# Reading an antibody interface with the ribosomal silencing factor RsfS

The target, bacterial RsfS: MSKTVLKNLDLIAQTIYDKKGFNILALDVRDFSTMTDFYVIAEGNIDRHVKSIAKTIEEVMTLGGDELLHIEGIKAPDWLVMDYGEIIIHLFIPELRERYALEQLWQQAKIVDLHINVKEN

The starting antibody Fv: VH: QVQLVQSGAEVKKPGASVKVSCKASGYNANSPDINWMRQAPGQGLEWMGWINLNSGETTYADKFQGRVTFTLDTSISTAYMELSRLRSDDTAVYYCARELKLLHFSAFYKWGQGTLVTVSS VL: DVVMTQSPLSLPVTLGQPASISCRSSQSLRITEYFNALHWYLQKPGQSPQLLIYLADIRAWGVPDRFSGSGSGTDFTLKISRVEAEDVGVYYCMQSLQEPFTFGQGTKLEIK

Predicted structure:
Amino acid sequence: MSKTVLKNLDLIAQTIYDKKGFNILALDVRDFSTMTDFYVIAEGNIDRHVKSIAKTIEEVMTLGGDELLHIEGIKAPDWLVMDYGEIIIHLFIPELRERYALEQLWQQAKIVDLHINVKEN
Amino acid sequence: QVQLVQSGAEVKKPGASVKVSCKASGYNANSPDINWMRQAPGQGLEWMGWINLNSGETTYADKFQGRVTFTLDTSISTAYMELSRLRSDDTAVYYCARELKLLHFSAFYKWGQGTLVTVSS
Amino acid sequence: DVVMTQSPLSLPVTLGQPASISCRSSQSLRITEYFNALHWYLQKPGQSPQLLIYLADIRAWGVPDRFSGSGSGTDFTLKISRVEAEDVGVYYCMQSLQEPFTFGQGTKLEIK
Repeated sequence: MSKTVLKNLDLIAQTIYDKKGFNILALDVRDFSTMTDFYVIAEGNIDRHVKSIAKTIEEVMTLGGDELLHIEGIKAPDWLVMDYGEIIIHLFIPELRERYALEQLWQQAKIVDLHINVKEN
Repeated sequence: QVQLVQSGAEVKKPGASVKVSCKASGYNANSPDINWMRQAPGQGLEWMGWINLNSGETTYADKFQGRVTFTLDTSISTAYMELSRLRSDDTAVYYCARELKLLHFSAFYKWGQGTLVTVSS
Repeated sequence: DVVMTQSPLSLPVTLGQPASISCRSSQSLRITEYFNALHWYLQKPGQSPQLLIYLADIRAWGVPDRFSGSGSGTDFTLKISRVEAEDVGVYYCMQSLQEPFTFGQGTKLEIK
């Protein structure tokens, strides 16, 4: 596994956590999907929160030279999808996370061990 | 795209105050903090503190506590730094900078052009 | 306060040759296994500082790949694989793990 992809997964997860996103899950789908290598799935409290998390992810990734290839759901950010190629990020409000339950589609996929700092500052 | 434009150079006498402005163009709601630094002639950089553009919350480095005040005019996207009881060793170029701030780090990715403040009798 | 110590403070370099700048912190800057709260800035003559490297080893967008950062904990290095005339200026490391944020003294890179 590329060190760059692992670092990006951790960076995305840390960004979501720092913006008060929750229920953060990363899945290794390389054996199950042709669309991407990894999914990150997480929640924000409401649509404005989901949009804020997405904007911060974009800023962090852009600063590091990772270009956002495609984004869906900006106009209705109760479900927002960010495509970075090797990583696809799904951000939901809680109702839609429960309704669509994307992680159940890849129940056999390995959960990525994310290394994020959760200390209070 | 994002620019920080500072007010012009100032000459002050000891004991006076100075107020430097920093106008953010290309406003981005996800970049909440403006940090202030200064650089005395021929010297290195020194962090002075920050103001949160959304809440108005401030933090001041101990060295400047009691002499510096950061304020904000959100209607024109402008932050201000006021330094009182000026002395000759306050002669420096003062910078504002936008940070990408996460709970565990701050990177200053955009800096204003700098404002020279000269304190002399 | 976290003390940041750079070496060398003056770095004359021949064009096309590599350069290396060291930065040491008085305390560990480690955030996670991969990330340290250590950033590098370049201040070209007459300009404001610009971000080169953040989190010890991530190049900021637009920074040439001849620049690289490395290190963890208390010891960090900025490397330029092949110095160009446009690289002249003062290089600063900065820690942002805890306030007050503190800078190294600066390393002035000059073409000899």

The site spans two helices and a loop of RsfS. One helix presents K7, D10, L11 and D18, the other runs from S52 past E59 and L63 to G64, and the loop supplies H115 to N117. Antibody residues carry the prefix VH or VL, and numbering is sequential along each chain, so it may differ from standard antibody schemes.

Every structure here is computed, and every effect comes from comparing predicted interfaces, with nothing measured. Each variant is compared with the parent sequence, meaning the best design up to that point.

## The light chain across both helices

The first variant combines VL Y34R and VL W61N. In CDR-L1, VL Y34 lies against target L6, K7 and D10, while VL W61 in CDR-L2 shares a backbone hydrogen bond with target L63. The predicted effect is favorable for binding, and both changes enter the parent sequence.

VL R34 forms a salt bridge with target D10 and a hydrogen bond to H115. VL N61 keeps the backbone bond and adds contact with target G65, while VH H104 loses target K119. Either change could account for the gain.

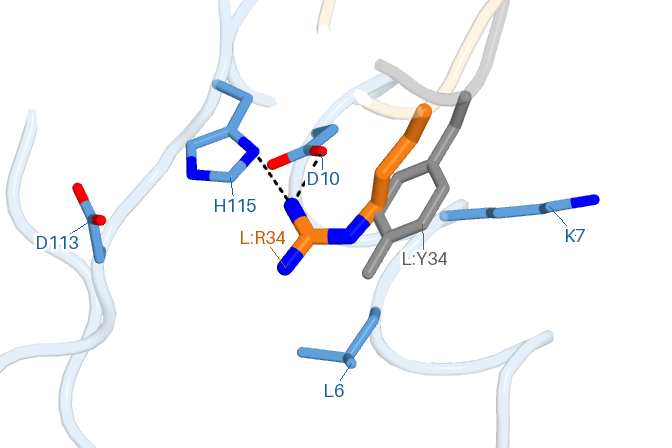
VL Y34R near target D10 and H115, with the old side chain gray, the new one orange and target residues blue. Here and below, any dashes link polar atoms that lie close in one sampled model; the text follows the consensus of the predictions, so the two can differ.

Next come VL I58V and VL N61D, both in CDR-L2. VL I58 grazes target K7 and L11, and VL N61 meets target L63 and G65. If these changes go ahead, the parent sequence is expected to remain by far the better binder.

The variant cannot be placed reliably on the target. An aspartate may be unwelcome beside the backbone carbonyls at a helix end, but the shorter valine could also contribute.

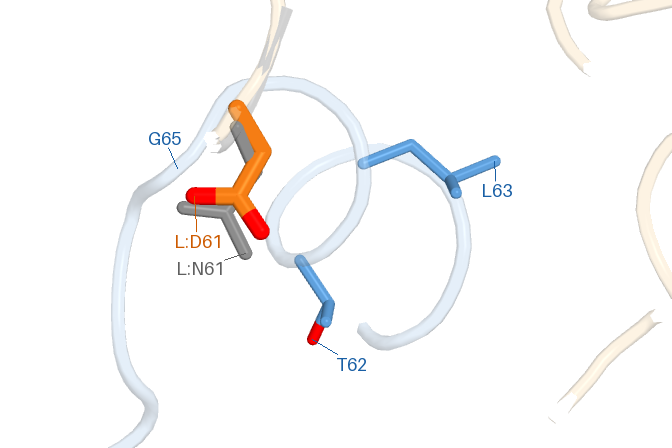
VL N61D beside target T62, L63 and G65.

## CDR-H1 and the helix around target E59

VH Y27N and VH A29S replace two residues with no consistent target contact. It would seem that the pair leaves predicted affinity higher, and both are carried forward.

VH S29 now hydrogen bonds to target E59, while VH N28 gives up its bond to that residue. VH N30 gains a bond to the backbone of target S52. A small hydroxyl plausibly suits the glutamate, although VH N27, still without a steady contact, might help by reshaping the loop.

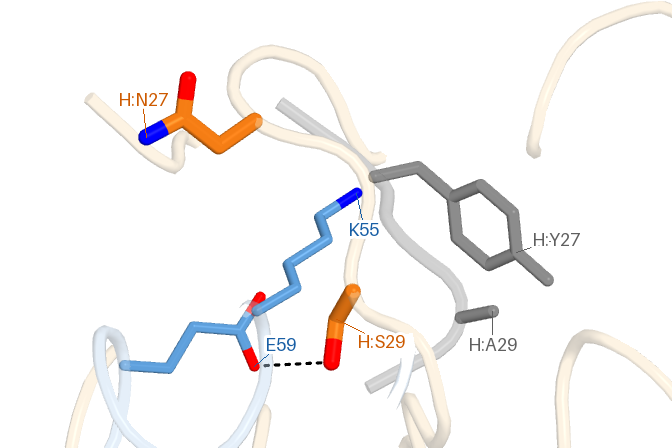
VH A29S and VH Y27N, shown with target K55 and E59.

VH N30D alters an asparagine that hydrogen bonds to target S52 and T56 and rests against K55. Introduce it and what you get is essentially no shift in modelled binding, so the parent sequence stays.

VH D30 retains only a hydrogen bond to target S52. The asparagine's wider network may be worth less than it appears, or the new charge may compensate near target K55.

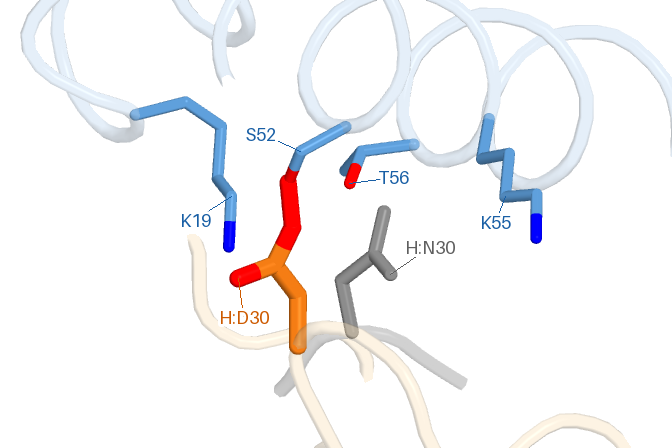
VH N30D among target S52, K55 and T56.

## CDR-H3 and the light-chain contacts

VH L103Y is paired with VL D57E. VH L103, in CDR-H3, bonds through its backbone to target D18 and touches N117, while VL D57 in CDR-L2 forms a salt bridge with target K7. For this variant, the predicted strength of binding shrinks, and neither change is kept.

VH Y103 holds the backbone bond but loses target N117, and VL E57 still pairs with target K7. The lost packing or a less comfortable salt bridge could be responsible.

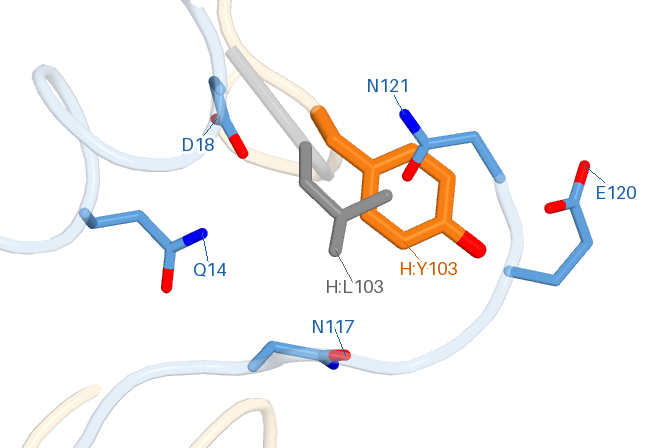
VH L103Y near target Q14, D18 and N117.

VL Y54R and VL A60F act near the end of the second helix. The framework residue VL Y54 covers target L63 and G64 and hydrogen bonds to the latter's backbone, while VL A60 only brushes target L63. The variant shows much poorer predicted binding and is set aside.

No dependable bound arrangement emerges. Arginine may be a poor substitute for a ring on this nonpolar patch, and phenylalanine may crowd it.

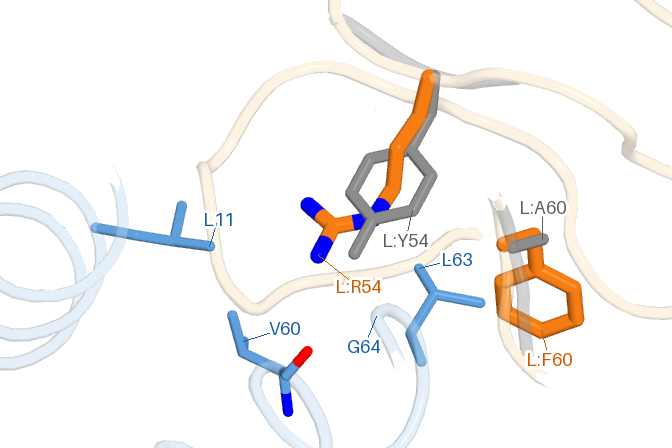
VL Y54R and VL A60F laid onto the parent's pose near target V60, L63 and G64.

In CDR-L1, VL E33N replaces a hydrogen bond partner of target H115, and VL F35W enlarges a ring seated on target K7, D10 and L11. The computed effect is strongly unfavorable for binding, so the parent sequence stands.

The variant's position is too uncertain for contacts to be read. Tryptophan may be too large for that seat, though disturbing the bond to target H115 could matter too.

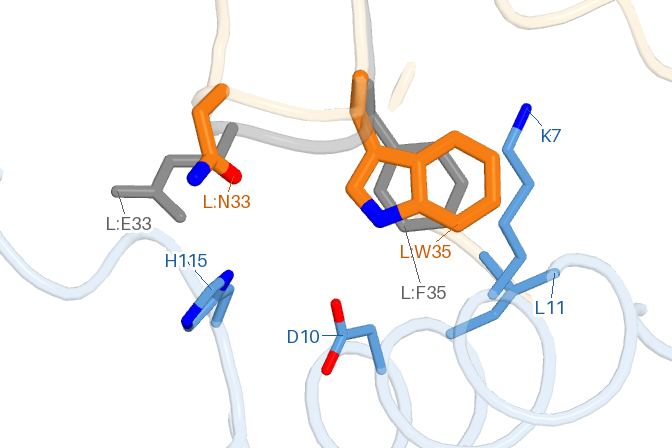
VL F35W and VL E33N laid onto the parent's pose near target K7, D10, L11 and H115.

VL F35Y adds a hydroxyl to the same ring, and VL R59F replaces a CDR-L2 residue in glancing contact with target L63 and G64. If this pair goes ahead, the parent sequence is predicted to be the better binder by a wide margin.

Again the complex is poorly defined. Both variants at VL 35 are consistent with a snug, nonpolar site for phenylalanine, but each carries a second change that could be the cause.

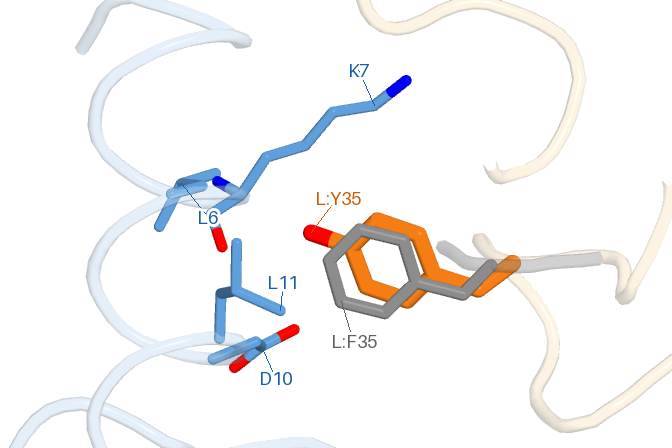
VL F35Y laid onto the parent's pose beside target K7, D10 and L11.

VL D57E appears again, now with VL N61L. The old residues engage target K7 and the L63 and G65 region, respectively. The changes appear to leave computed affinity lower, and both are dropped.

Both new residues preserve those contacts. Elsewhere, CDR-H3 contacts shift around target D18 and N117, VH L100 loses target E59, and VL R34 no longer lies against target H115. Since VL D57E occurs in two declining variants, its extra length is a reasonable but unproven suspect.

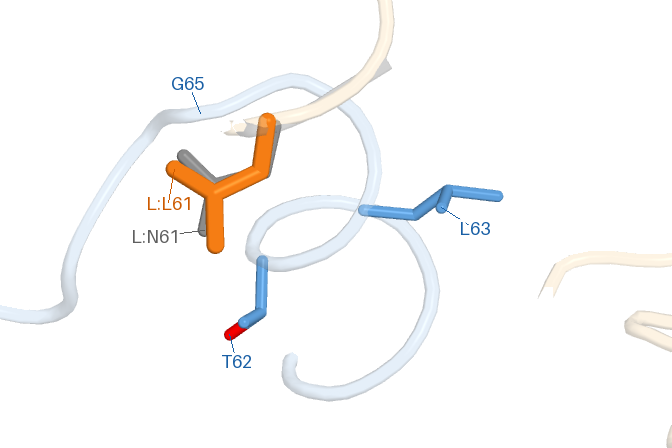
VL N61L beside target T62, L63 and G65.

VH S29K and VL N61T sit at opposite ends of the second helix's contact surface. The serine bonds to target E59, and the asparagine meets target L63 and G65. Introduce them and you get a decline in predicted binding, leaving the parent sequence in place.

VH K29 finds no steady partner despite the nearby glutamate, and VH N30 loses its bond to the backbone of target S52. VL T61 keeps its backbone bond but loses target G65. Opposite charges probably help only when geometry lets them meet.

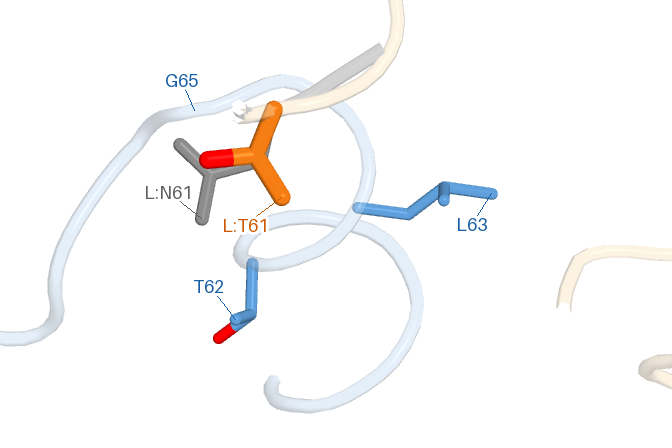
VL N61T beside target T62, L63 and G65.

VH L100I alters a CDR-H3 leucine resting on target E59 and V60, while VL T32Y alters a CDR-L1 threonine tucked against target H115, I116 and N117. The modelled strength of binding shrinks sharply, and the variant is discarded.

There is no trustworthy placement to inspect. Isoleucine branches closer to the backbone than leucine, and tyrosine is much larger than threonine, so either might spoil a close fit.

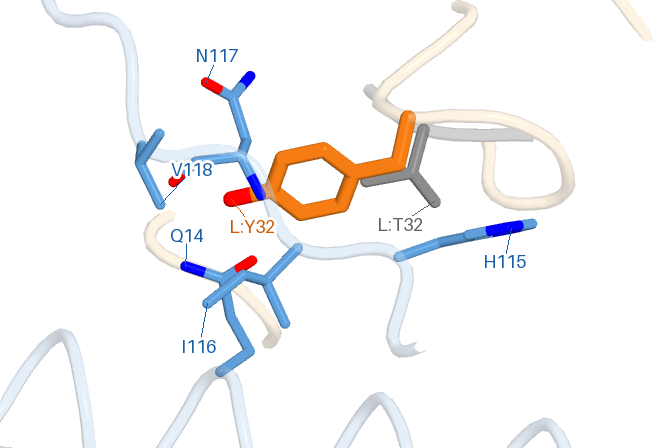
VL T32Y laid onto the parent's pose against target H115, I116 and N117.

## CDR-L2 near target K7

VL I58L, made alone, changes a residue that just reaches target G64 in the current parent. The variant shows better predicted binding and becomes the parent sequence.

VL L58 makes only faint contact with target K7 and L11. The gain belongs to this change, but the contacts do not explain it.

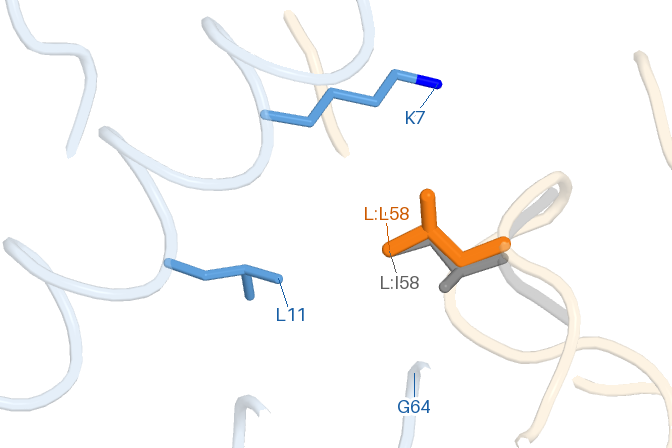
VL I58L with target K7, L11 and G64.

Next door, VL D57Y puts an aromatic ring in place of the aspartate paired with target K7. The expected effect is highly unfavorable for binding, and the aspartate stays.

The antibody no longer has a well-defined position on the target. Tyrosine removes the charge and adds bulk, so this single change suggests that a compact acid facing the lysine is an important anchor.

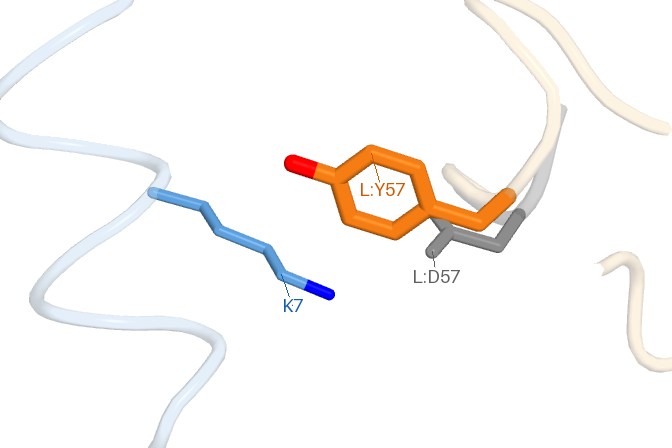
VL D57Y with target K7.

## From the rim to the surfaces around target D10 and L63

VH N28T changes a CDR-H1 residue whose backbone hydrogen bonds to target K55. If it goes ahead, the parent sequence is roughly matched in predicted binding, and the change is not adopted.

VH T28 makes the same bond, although VH F105 loses contact with target L63. The tolerance probably reflects an interaction that needs only the main chain.

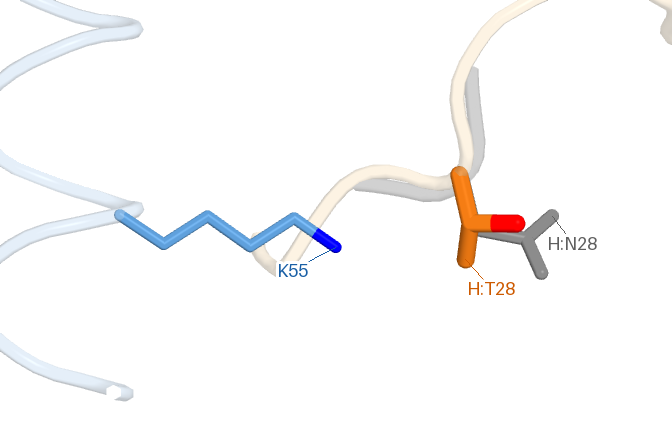
VH N28T beside target K55.

VL R34K and VL Y54F are both chemically conservative. The arginine engages target L6, D10 and H115, and the tyrosine covers target L63 and bonds to G64. It would seem that they leave modelled affinity lower, so neither is retained.

VL K34 keeps the salt bridge and adds a backbone bond to target K7, but loses target L6 and H115. VL F54 preserves the packing without the hydrogen bond, and CDR-H3 contacts also shift. Losses at either position could explain the decline.

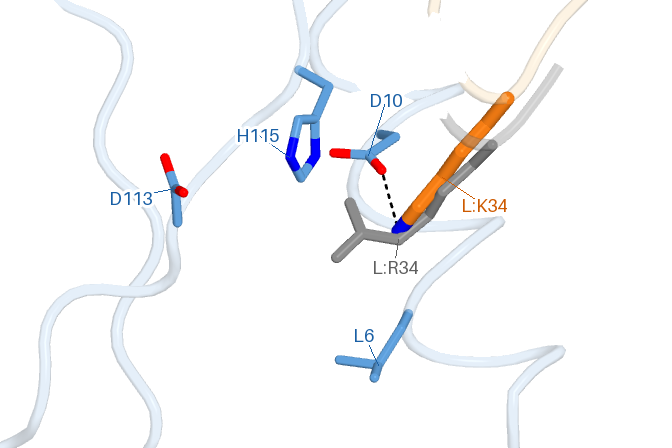
VL R34K near target L6, D10 and H115.

VH S29M and VH L100D replace the serine bonded to target E59 and the leucine now lying across target E59, V60 and L63. Introduce both and the result is a steep decline in computed binding, so the parent sequence is unchanged.

No reliable complex is predicted. Aspartate would bring a negative charge to a partly hydrophobic surface beside a glutamate, which is probably costly, and methionine cannot reproduce the serine's bond.

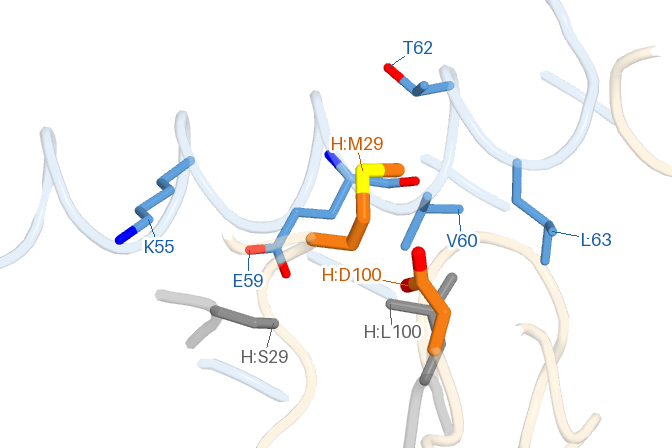
VH L100D and VH S29M near target E59, V60 and L63.

VH F105W enlarges a CDR-H3 ring touching target L63, while VL R34Y restores tyrosine where arginine engages target L6, D10 and H115. For this variant, the predicted strength of binding grows, and both changes are kept.

VH W105 stays on target L63. VL Y34 gives up the salt bridge and lies along target L6, K7 and D10, while VH L103 gains packing with target D18 and VH H104 with target N117. The larger ring may cover the leucine better, but its share is not isolated. Because swaps in both directions at VL 34 accompany gains, neither residue is clearly superior there.

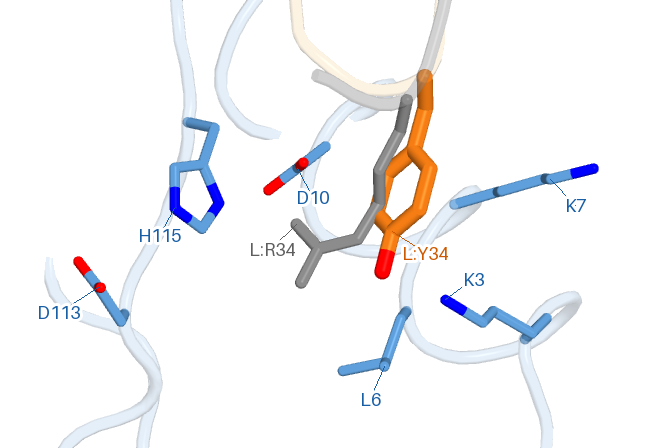
VL R34Y near target L6, K7, D10 and H115.

## The whole interface

That variant is the best overall, with predicted binding far better than the start. It differs by VH Y27N, A29S and F105W, and by VL I58L and W61N.

Its sequence: VH: QVQLVQSGAEVKKPGASVKVSCKASGNNSNSPDINWMRQAPGQGLEWMGWINLNSGETTYADKFQGRVTFTLDTSISTAYMELSRLRSDDTAVYYCARELKLLHWSAFYKWGQGTLVTVSS VL: DVVMTQSPLSLPVTLGQPASISCRSSQSLRITEYFNALHWYLQKPGQSPQLLIYLADLRANGVPDRFSGSGSGTDFTLKISRVEAEDVGVYYCMQSLQEPFTFGQGTKLEIK

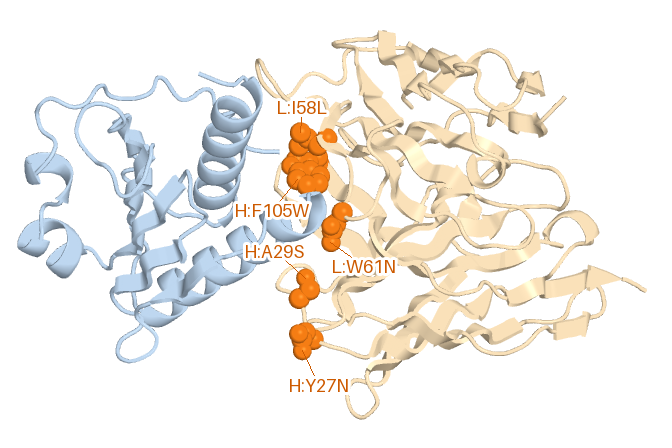
The final complex, with RsfS pale blue, the antibody pale orange and side chains that differ from the start as orange spheres.

On the first helix, the predictions favor a short acid at VL 57 facing target K7, phenylalanine at VL 35 over target L11, and tyrosine or arginine at VL 34 beside target D10. Backbone bonds from VH L103 to target D18 and from VL I31 to target N117 extend this surface, with a small threonine at VL 32 against the loop.

Around target L63, they favor hydrophobic cover from VH L100, VH W105 and VL Y54, whose hydroxyl can also reach the target backbone. VH Y109 and VL L51 join this patch but are untested. Leucine is preferred at VL 58, and the best designs carry asparagine at VL 61 and a small hydrogen bond donor at VH 29 for target E59. VH 28 and VH 30 each tolerate a similarly sized polar replacement.

The clearest thing to avoid is trading the acid at VL 57 for a bulky neutral ring. With less certainty, since the evidence comes from paired changes, the predictions also disfavor new charges around target L63, larger side chains at VL 32 and VL 35, and long ones at VH 29.